# Nanobody replacements against a phosphoribosyltransferase domain

The target is a phosphoribosyltransferase domain-containing protein from Heteroderinae.

Target sequence: MEESAERRALVVEDGAGHPLSLFSVPDCYCADIDSVLIPHGLIHDRIRQLATEIHREIGDRPLVLICLLKGAYRFFAVLAEWLAELRLTCNSGLSSIDGSLGGANVLLVDDIFDTGLTMSRVVESLNALTEPGGRIWTAVLLTKRTPRRRKDALREDFVAFSIPDRFVVGFGMDYNQRFRDLSHICVISQSGIAKYKSGR

Starting nanobody, numbered sequentially: QVQLQESGGGLVQAGGSLRLSCAASGSTSSILAMGWYRQAPGKEREFVAGITSSGRTNYADSVKGRFTISRDNDTVYLQMNSLKPEDTAVYYCAAITPLGLGGLLLMDYWGQGTQVTVSS

This is the structural model for those sequences.
């Protein structure tokens, strides 16, 4: 099961990364970014397909989407619109009466899964909200291949990309409130880390 | 809460045109997608056309090139041209929208339906 979700992720190889000169990156960030890890177009295409995978699993069943952190906001917005379109076009959408929360599935959406601790704690807190027939599902934009992963953490159910253990920013993800506006997922440079380090 | 009200149905001769409207009221700023379904007597409800909040459109194969969906704020329109007797059905407006409160619940809302009858 755990291998199945990661196997469906788009795997970004350990040595991957593209020169900045090949992509649109704001000039103010050029010294702060080492590489473009995942280009904007690939992010959008993968999210579209991820929405299809989620829809195939959950279908027309009532679904509550929960965005856990600010960094996931852009991922969440793109995913939610695709899920709504699929529900409208591909299924009957058979709630003919005002919806109730009874029996609803919950999809927790986050940007990066590395240790699994935060996601596991949120799932535990929400389990009491599921009624018979409902389930808590997890979707992440990125899963990091890292030794810091906790063995007792829940496994992510839907994964867009599997990435090496690199410090990434962009597509809503920040470092100290910076870089959210990058359209690509990028690897921050050592000079970028030093430049925006908090606590000075 | 979203409330949907259809209008514009009626009787028309084959080859004619009708324009359906669906006015959404309530918490409409969060609607992610709207569209039209139809149900002929004794048949299952089928998808006709849809439009997302970003403007992407989708059409059933049976209506492509004849029907056009559009959206103006909280109102969705279905322009139906070159109507055929097999287009006769009750047409329902639908919307997918969240409830809010720090999460999204994708809710299906439906209108009451409007009758379209195409005479041969």
């Amino acid at each position: 099961m755990e291998e199945s979700a990661e196997r469906r992720a788009l795997v970004v190889e350990d040595g991957a990364g593209h020169p900045l000169s090949l992509f649109s990156v704001p000039d103010c960030y050029c010294a702060d970014i080492d590489s473009v890890l995942i280009p904007h177009g690939l992010i959008h295409d993968r999210i579209r397909q991820l929405a299809t995978e989620i829809h195939r699993e959950i279908g027309d069943r009532p679904l509550v989407l929960i965005c856990l952190l600010k960094g996931a906001y852009r991922f969440f917005a793109v995913l939610a619109e695709w899920l709504a379109e699929l529900r409208l076009t591909c299924n009957s959408g058979l709630s003919s009466i005002d919806g109730s929360l009874g029996g609803a599935n919950v999809l927790l959406v986050d940007d990066i899964f590395d240790t699994g601790l935060t996601m596991s704690r949120v799932v535990e807190s929400l389990n009491a909200l599921t009624e018979p027939g409902g389930r808590i599902w997890t979707a992440v934009l990125l899963t990091k291949r890292t030794p810091r992963r906790r063995k007792d953490a829940l496994r992510e159910d839907f994964v867009a990309f599997s990435i090496p253990d690199r410090f990434v920013v962009g597509f809503g993800m920040d470092y100290n409130q910076r870089f959210r506006d990058l359209s690509h997922i990028c690897v921050i440079s050592q000079s970028g880390i030093a430049k925006y380090k908090s606590g000075r | 809460q979203v409330q949907l009200q259809e209008s514009g149905g009626g009787l028309v001769q084959a080859g004619g045109s009708l324009r359906l409207s669906c006015a959404a009221s309530g918490s409409t700023s969060s609607i992610l997608a709207m569209g039209w379904y139809r149900q002929a007597p004794g048949k299952e409800r089928e998808f006709v056309a849809g439009i997302t909040s970003s403007g992407r459109t989708n059409y059933a194969d049976s209506v492509k090139g004849r029907f056009t969906i559009s959206r103006d704020n909280d109102t969705v329109y279905l322009q139906m041209n070159s109507l055929k007797p097999e287009d006769t059905a009750v047409y329902y407006c639908a919307a997918i929208t969240p409830l809010g409160l720090g999460g999204l619940l994708l809710m299906d809302y439906w209108g009451q339906g409007t009758q379209v009858t195409v005479s041969s």

Nothing here is measured in a lab: every structure and every effect comes from computational prediction.

## Step 1: R56Y and D108Y

In the starting design, the initial reference, CDR2's Arg56 forms salt bridges with target Glu81 and Glu85. CDR3's Asp108 grazes target Arg87. Do these replacements raise, lower or preserve binding?

Result: They lower predicted binding, and the model cannot place the variant reliably. Uncharged tyrosine cannot form Arg56's salt bridges, a plausible cost.

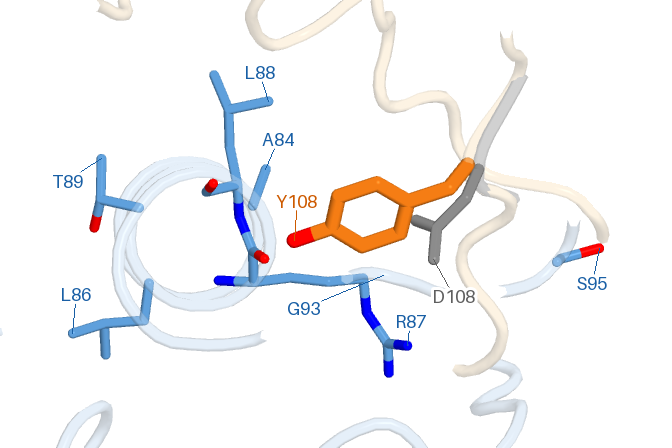
Binder D108Y near target Arg87 and Leu88, overlaid on the reference pose, with the old side chain gray, the new orange and target residues blue. These views use one predicted model apiece and draw its polar contacts as dashes; only those that persist from model to model count as bonds in the text.

## Step 2: L32H and N58S

CDR1's Leu32 rests on target Ala80 and Ala84, while CDR2's Asn58 hydrogen-bonds to target Glu85. Does this variant gain or lose affinity?

Result: It loses predicted affinity, and its position is uncertain. Polar histidine may suit the alanines poorly, and serine may not reach the glutamate.

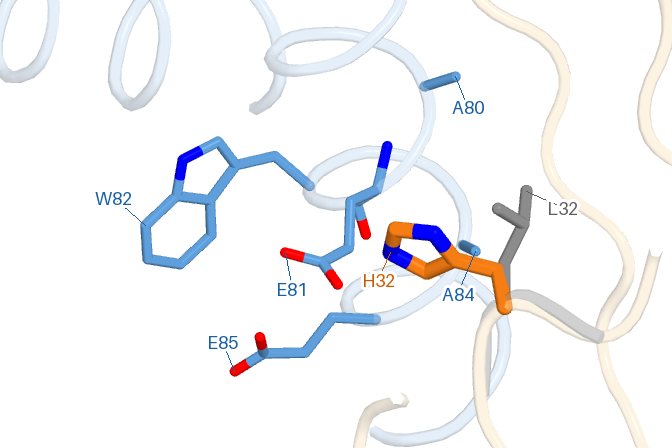
Binder L32H near target Ala80 and Ala84, overlaid on the reference pose.

## Step 3: R56G, A94G and L104G

Binder Arg56 bridges the two target glutamates, and Ala94 brushes target Leu88. CDR3's Leu104 pairs backbones with target Leu65 and contacts Phe76. What is the consequence for binding?

Result: Reduced binding is predicted, without a dependable pose. Three glycines remove a charge and add flexibility, possibly loosening the backbone pairing.

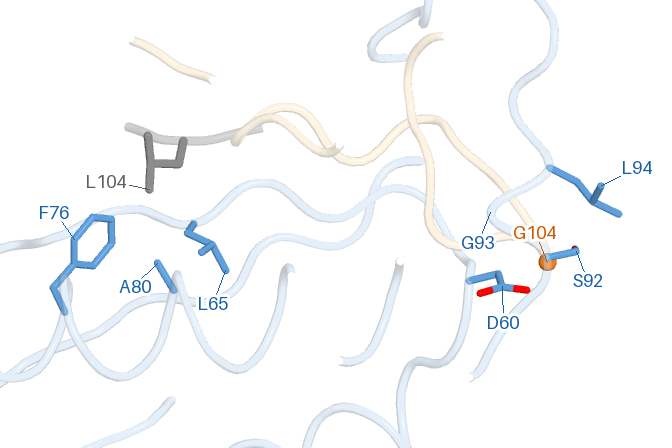
Binder L104G near target Leu65 and Phe76, overlaid on the reference pose.

## Step 4: G103M and D108Y

In CDR3, Gly103 skims target Leu65 and Ile66, and Asp108 skims Arg87. Would one anticipate weaker binding than the reference?

Result: Yes, weaker binding is predicted, with no clear docking. D108Y has now appeared in two weaker variants, but these faint contacts do not explain why.

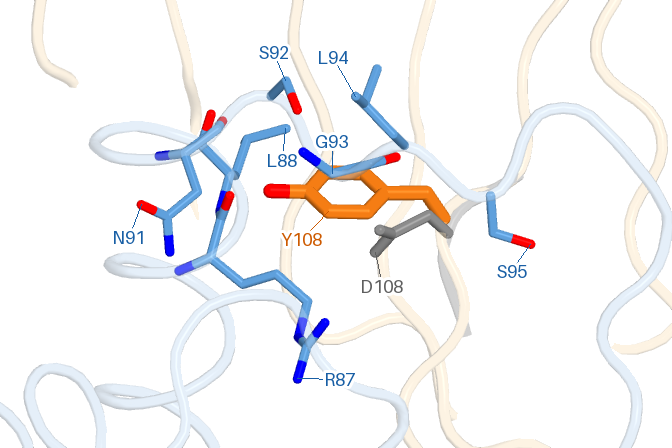
Binder D108Y near target Arg87 and Gly93, overlaid on the reference pose.

## Step 5: M34A, N58L and L105K

Binder Met34 grazes target Leu88, Asn58 bonds to target Glu85, and CDR3's Leu105 lies against target Leu63, Val64 and Leu101. How does this variant compare with the reference?

Result: It is predicted to bind more weakly, in an unresolved position. Leucine cannot make Asn58's hydrogen bond, and lysine brings charge to a hydrophobic patch; either could hurt.

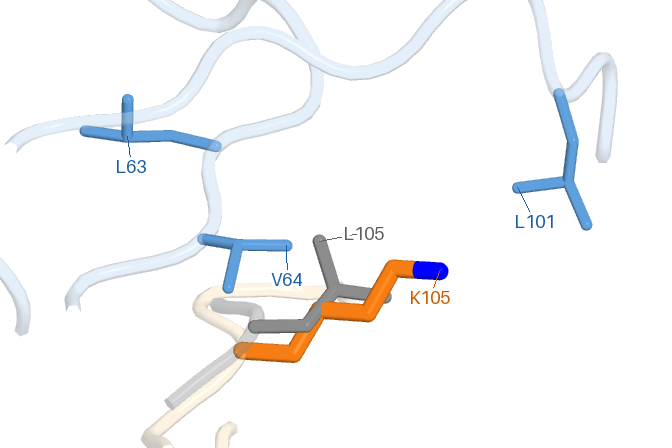
Binder L105K with target Leu63, Val64 and Leu101.

## Step 6: N58F, L104P and L105M

Binder Asn58 bonds to the target helix at Glu85, while Leu104 and Leu105 line the target strand from Leu63 to Leu65. Do the replacements raise, lower or preserve binding?

Result: They lower predicted binding, leaving no trustworthy pose. Proline lacks a backbone NH, which may spoil strand pairing, and phenylalanine cannot supply Asn58's bond.

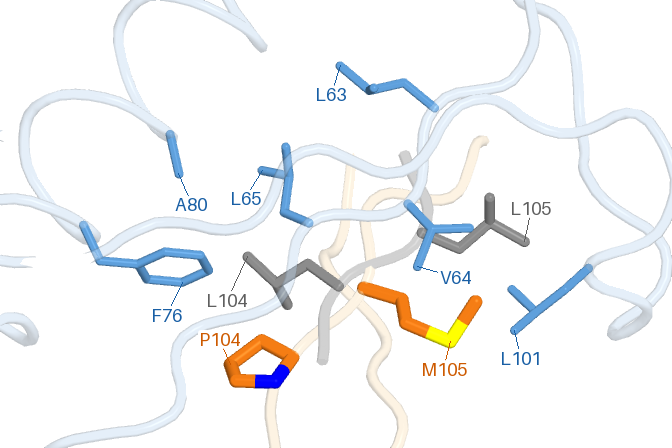
Binder L104P and L105M with target Leu63, Leu65 and Phe76.

## Step 7: G35H, G103S and L104W

Binder Gly35 and Gly103 lightly touch target Leu88 and Leu65, respectively; Leu104 contacts target Leu65 and Phe76. Is affinity gained or lost?

Result: Predicted affinity is lost, and the placement is unreliable. All three residues grow, so crowding is a possible cause.

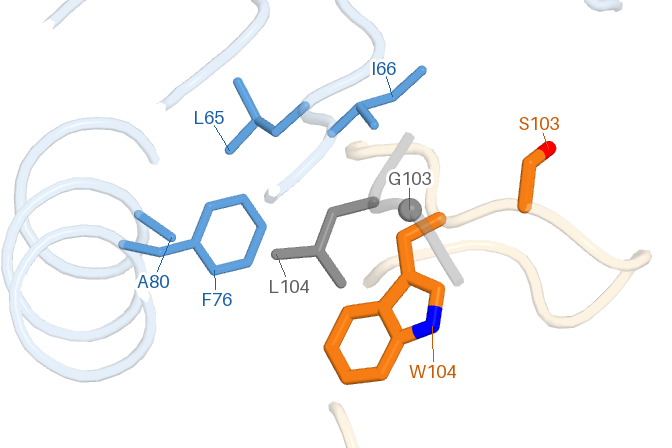
Binder G103S and L104W near target Leu65 and Phe76, overlaid on the reference pose.

## Step 8: R56K, N58H and L105R

Binder Arg56 and Asn58 both engage target Glu85, and Leu105 meets target Leu63 and Val64. What follows for binding?

Result: Reduced binding is predicted, with no settled pose. Lysine keeps the charge but may not span two glutamates as arginine does, while Arg105 would put charge among nonpolar groups.

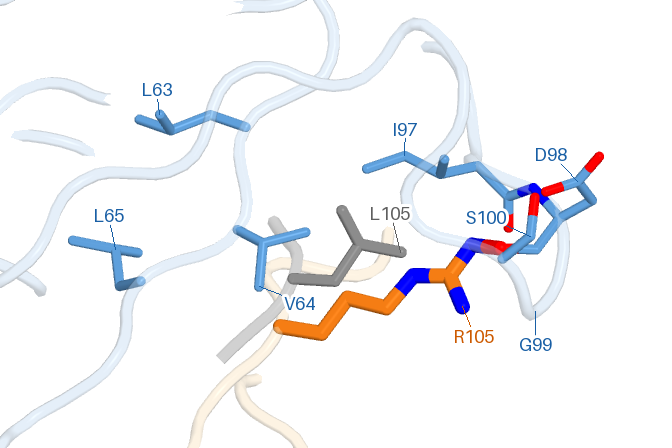
Binder L105R with target Leu63, Val64 and Leu65.

## Step 9: L32W, S54N and I96M

Binder Leu32 covers target Ala80 and Ala84, CDR2's Ser54 hydrogen-bonds to target Glu81, and CDR3's Ile96 contacts target Ala84 and Arg87. Would one anticipate weaker binding?

Result: Yes, the prediction is weaker and the pose doubtful. Larger or longer side chains may hold the nanobody off the helix.

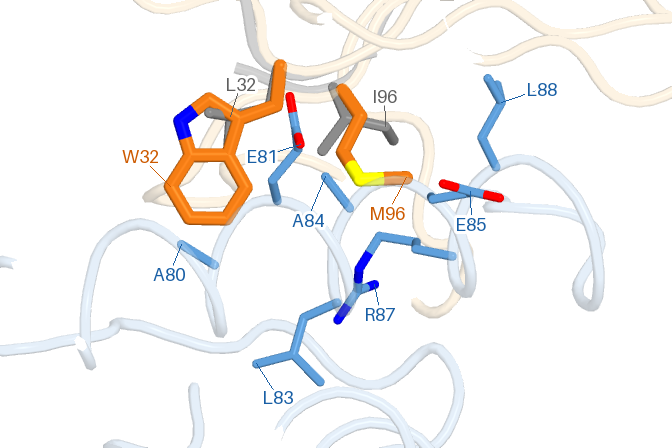
Binder L32W and I96M near target Ala84 and Arg87, overlaid on the reference pose.

## Step 10: L32F, I96E and G103S

Binder Leu32 and Ile96 share target Ala84, and Gly103 brushes target Leu65. How does this variant bind relative to the reference?

Result: More weakly, by prediction, and without a convincing pose. A ring at binder position 32 may fit badly, and glutamate could be costly to bury against alanine.

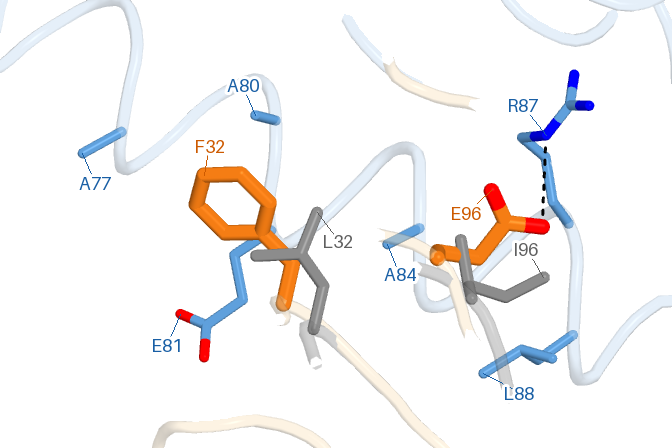
Binder L32F and I96E with target Ala80, Ala84 and Arg87.

## Step 11: G35P and A94V

Binder Gly35 and Ala94 each make slight contact with target Leu88. Do these replacements raise, lower or preserve binding?

Result: They lower predicted binding, and docking is uncertain. Such small residues may leave room for Leu88 or support the nanobody's fold.

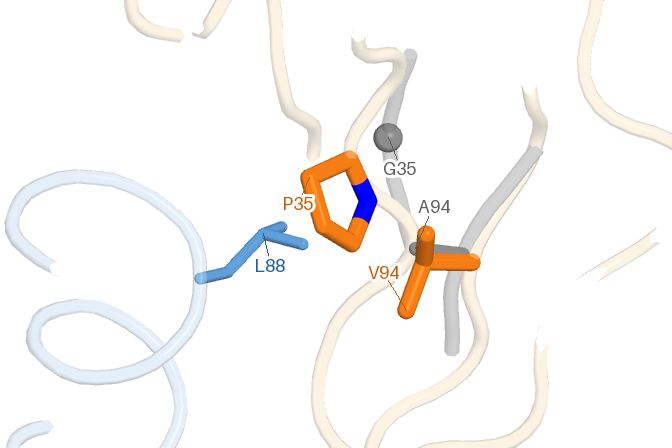
Binder G35P and A94V near target Leu88, overlaid on the reference pose.

## Step 12: L105F and D108L

Binder Leu105 sits against target Leu63, Val64 and Leu101, and Asp108 grazes target Arg87. Does the variant gain or lose affinity?

Result: It loses predicted affinity and cannot be placed with confidence. Phenylalanine preserves hydrophobicity, so shape may matter, or binder position 108 may need to stay polar.

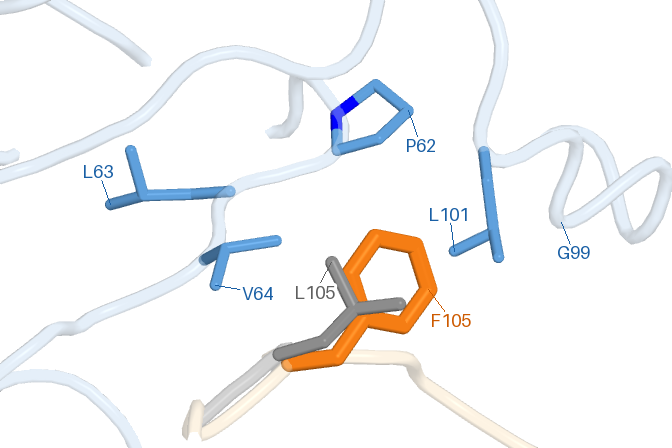
Binder L105F with target Leu63, Val64 and Leu101.

## Step 13: G103I, L104A and D108N

Binder Gly103 skims target Leu65 and Ile66, Leu104 pairs with target Leu65 and contacts Phe76, and Asp108 grazes target Arg87. What is the consequence for binding?

Result: Enhanced binding is predicted, and this variant becomes the reference. Binder Ala104 keeps the backbone bond, Ile103 lightly touches target Val64, Leu65 and Phe76, and Asn108 makes no lasting contact. New hydrogen bonds join binder Gly102's backbone to target Cys67's, and binder Thr52 to target Glu81. Binder Leu106 gains packing against target Leu63, while Leu105 loosens from target Val64. Longer strand pairing may explain the gain, though no single replacement can be credited.

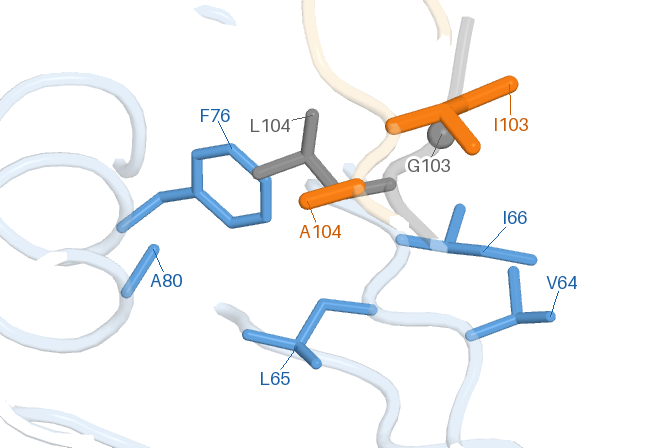
Binder G103I and L104A with target Val64, Leu65 and Phe76.

## Step 14: R56P, G102E and L106E

Binder Arg56 bridges target Glu81 and Glu85, and Gly102 pairs with target Cys67. Binder Leu106 pairs with target Leu63 and nestles among Leu65, Leu83 and Arg87. Would one anticipate weaker binding than the new reference?

Result: Yes, far weaker binding is predicted, with no credible pose. Losing salt bridges while putting charge into a largely hydrophobic site probably undermines both the helix and strand contacts.

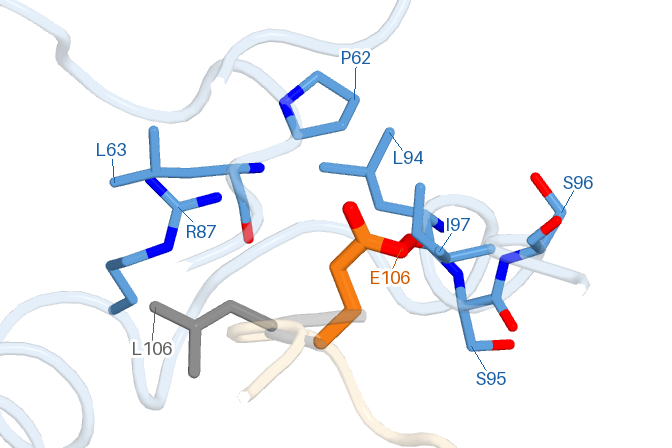
Binder L106E with target Leu63 and Arg87.

## Step 15: I96S and L105M

Binder Ile96 now contacts target Ala84, Arg87 and Leu88, whereas Leu105 only brushes target Leu63 and Val64. How does this variant compare with the reference?

Result: It is predicted to bind far more weakly, in an undetermined position. Small, polar serine would give up Ile96's hydrophobic packing, a likely cause, although L105M may contribute.

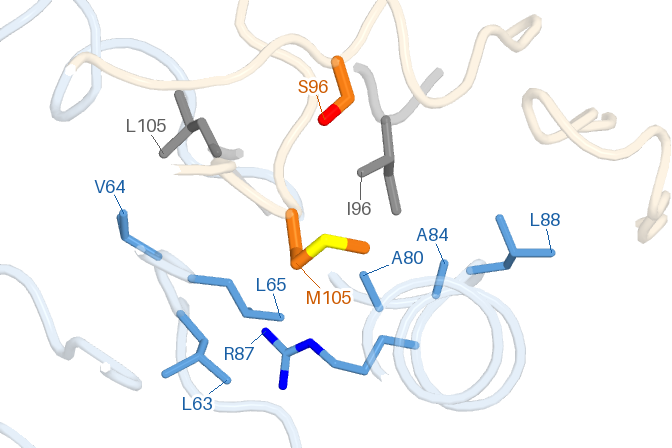
Binder I96S and L105M with target Leu63, Ala84 and Leu88.

## Step 16: T97V and M107K

In CDR3, Thr97 has no consistent target contact, and Met107 leans on target Pro62. Do these replacements raise, lower or preserve binding?

Result: They raise predicted binding, and both are carried forward. Binder Val97 remains clear of the target, Lys107 only grazes target Pro62, and framework Tyr37 gains packing against target Leu88. The replaced residues' contacts do not explain the gain; altered loop shape is one possibility.

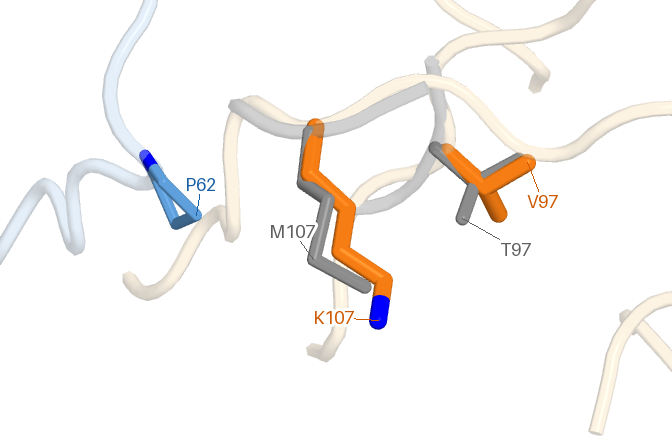
Binder T97V and M107K with target Pro62.

## Step 17: S54D and G102S

Binder Ser54 hydrogen-bonds to target Glu81 through both backbone and side chain, and Gly102 pairs with target Cys67. Is affinity gained or lost?

Result: Much predicted affinity is lost, along with any reliable pose. Aspartate would probably repel Glu81, and binder position 102 may need glycine's backbone freedom.

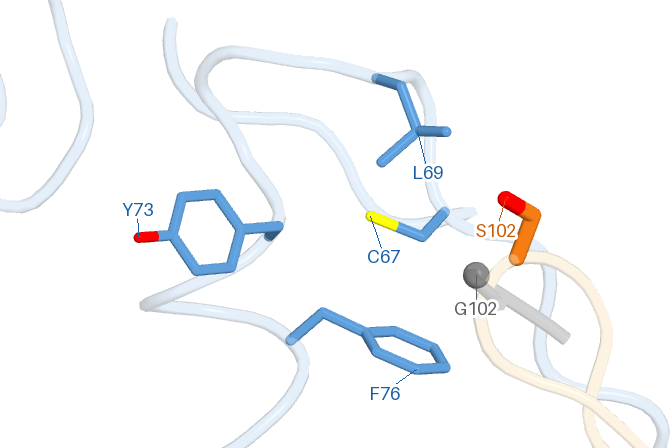
Binder G102S with target Cys67, Tyr73 and Phe76.

## Step 18: L32I and P98H

Binder Leu32 rests on target Ala80 and Ala84, and CDR3's Pro98 makes no regular target contact. What follows for binding?

Result: Enhanced binding is predicted, and both replacements are kept. Binder Ile32 holds both alanines and adds target Glu81, while His98 meets target Phe76. Binder Arg56 gains packing against Glu81, though Ala33 and Ala104 lose theirs against target Ala84 and Leu65, respectively. The new ring contact, the reshaped aliphatic side chain, or both may be responsible.

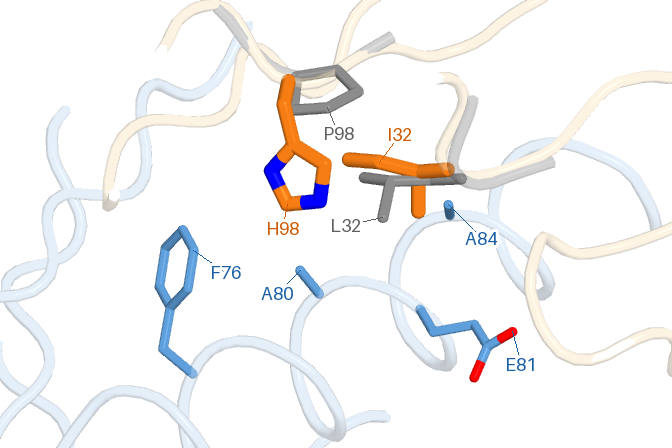
Binder L32I and P98H with target Phe76, Ala80, Glu81 and Ala84.

## What this target wants from a binder

The best design carries L32I, T97V, P98H, G103I, L104A, M107K and D108N. It is predicted to bind far better than the start, with a confidently modelled interface.

Final sequence: QVQLQESGGGLVQAGGSLRLSCAASGSTSSIIAMGWYRQAPGKEREFVAGITSSGRTNYADSVKGRFTISRDNDTVYLQMNSLKPEDTAVYYCAAIVHLGLGIALLKNYWGQGTQVTVSS

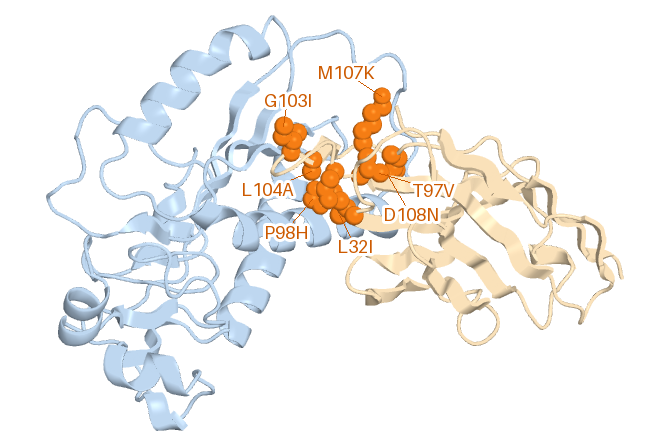
The final complex, with the target pale blue, the binder pale orange and side chains that differ from the start as orange spheres.

Because replacements were always made together, preferences at single positions are inferences. Along the target strand, the predictions favor backbone pairing from binder Gly102, Ala104 and Leu106 to target Cys67, Leu65 and Leu63. Alanine suffices at position 104, while Leu106 adds hydrophobic packing.

At target Glu81 and Glu85, they favor CDR2's hydrogen-bond donors and positive charge: Thr52, Ser53, Ser54, Arg56 and Asn58. Target Ala80, Ala84 and Leu88 suit branched aliphatic side chains at binder positions 32 and 96, with framework Tyr37 and Phe47 also covering Leu88. Binder His98 and Leu101 reach target Phe76 and Tyr73.

The predictions argue against rings at binder position 32, acid beside target Glu81, polar residues at binder position 96, charge at 105 or 106, proline in the paired strand, and replacing binder Arg56, Asn58 or Gly102.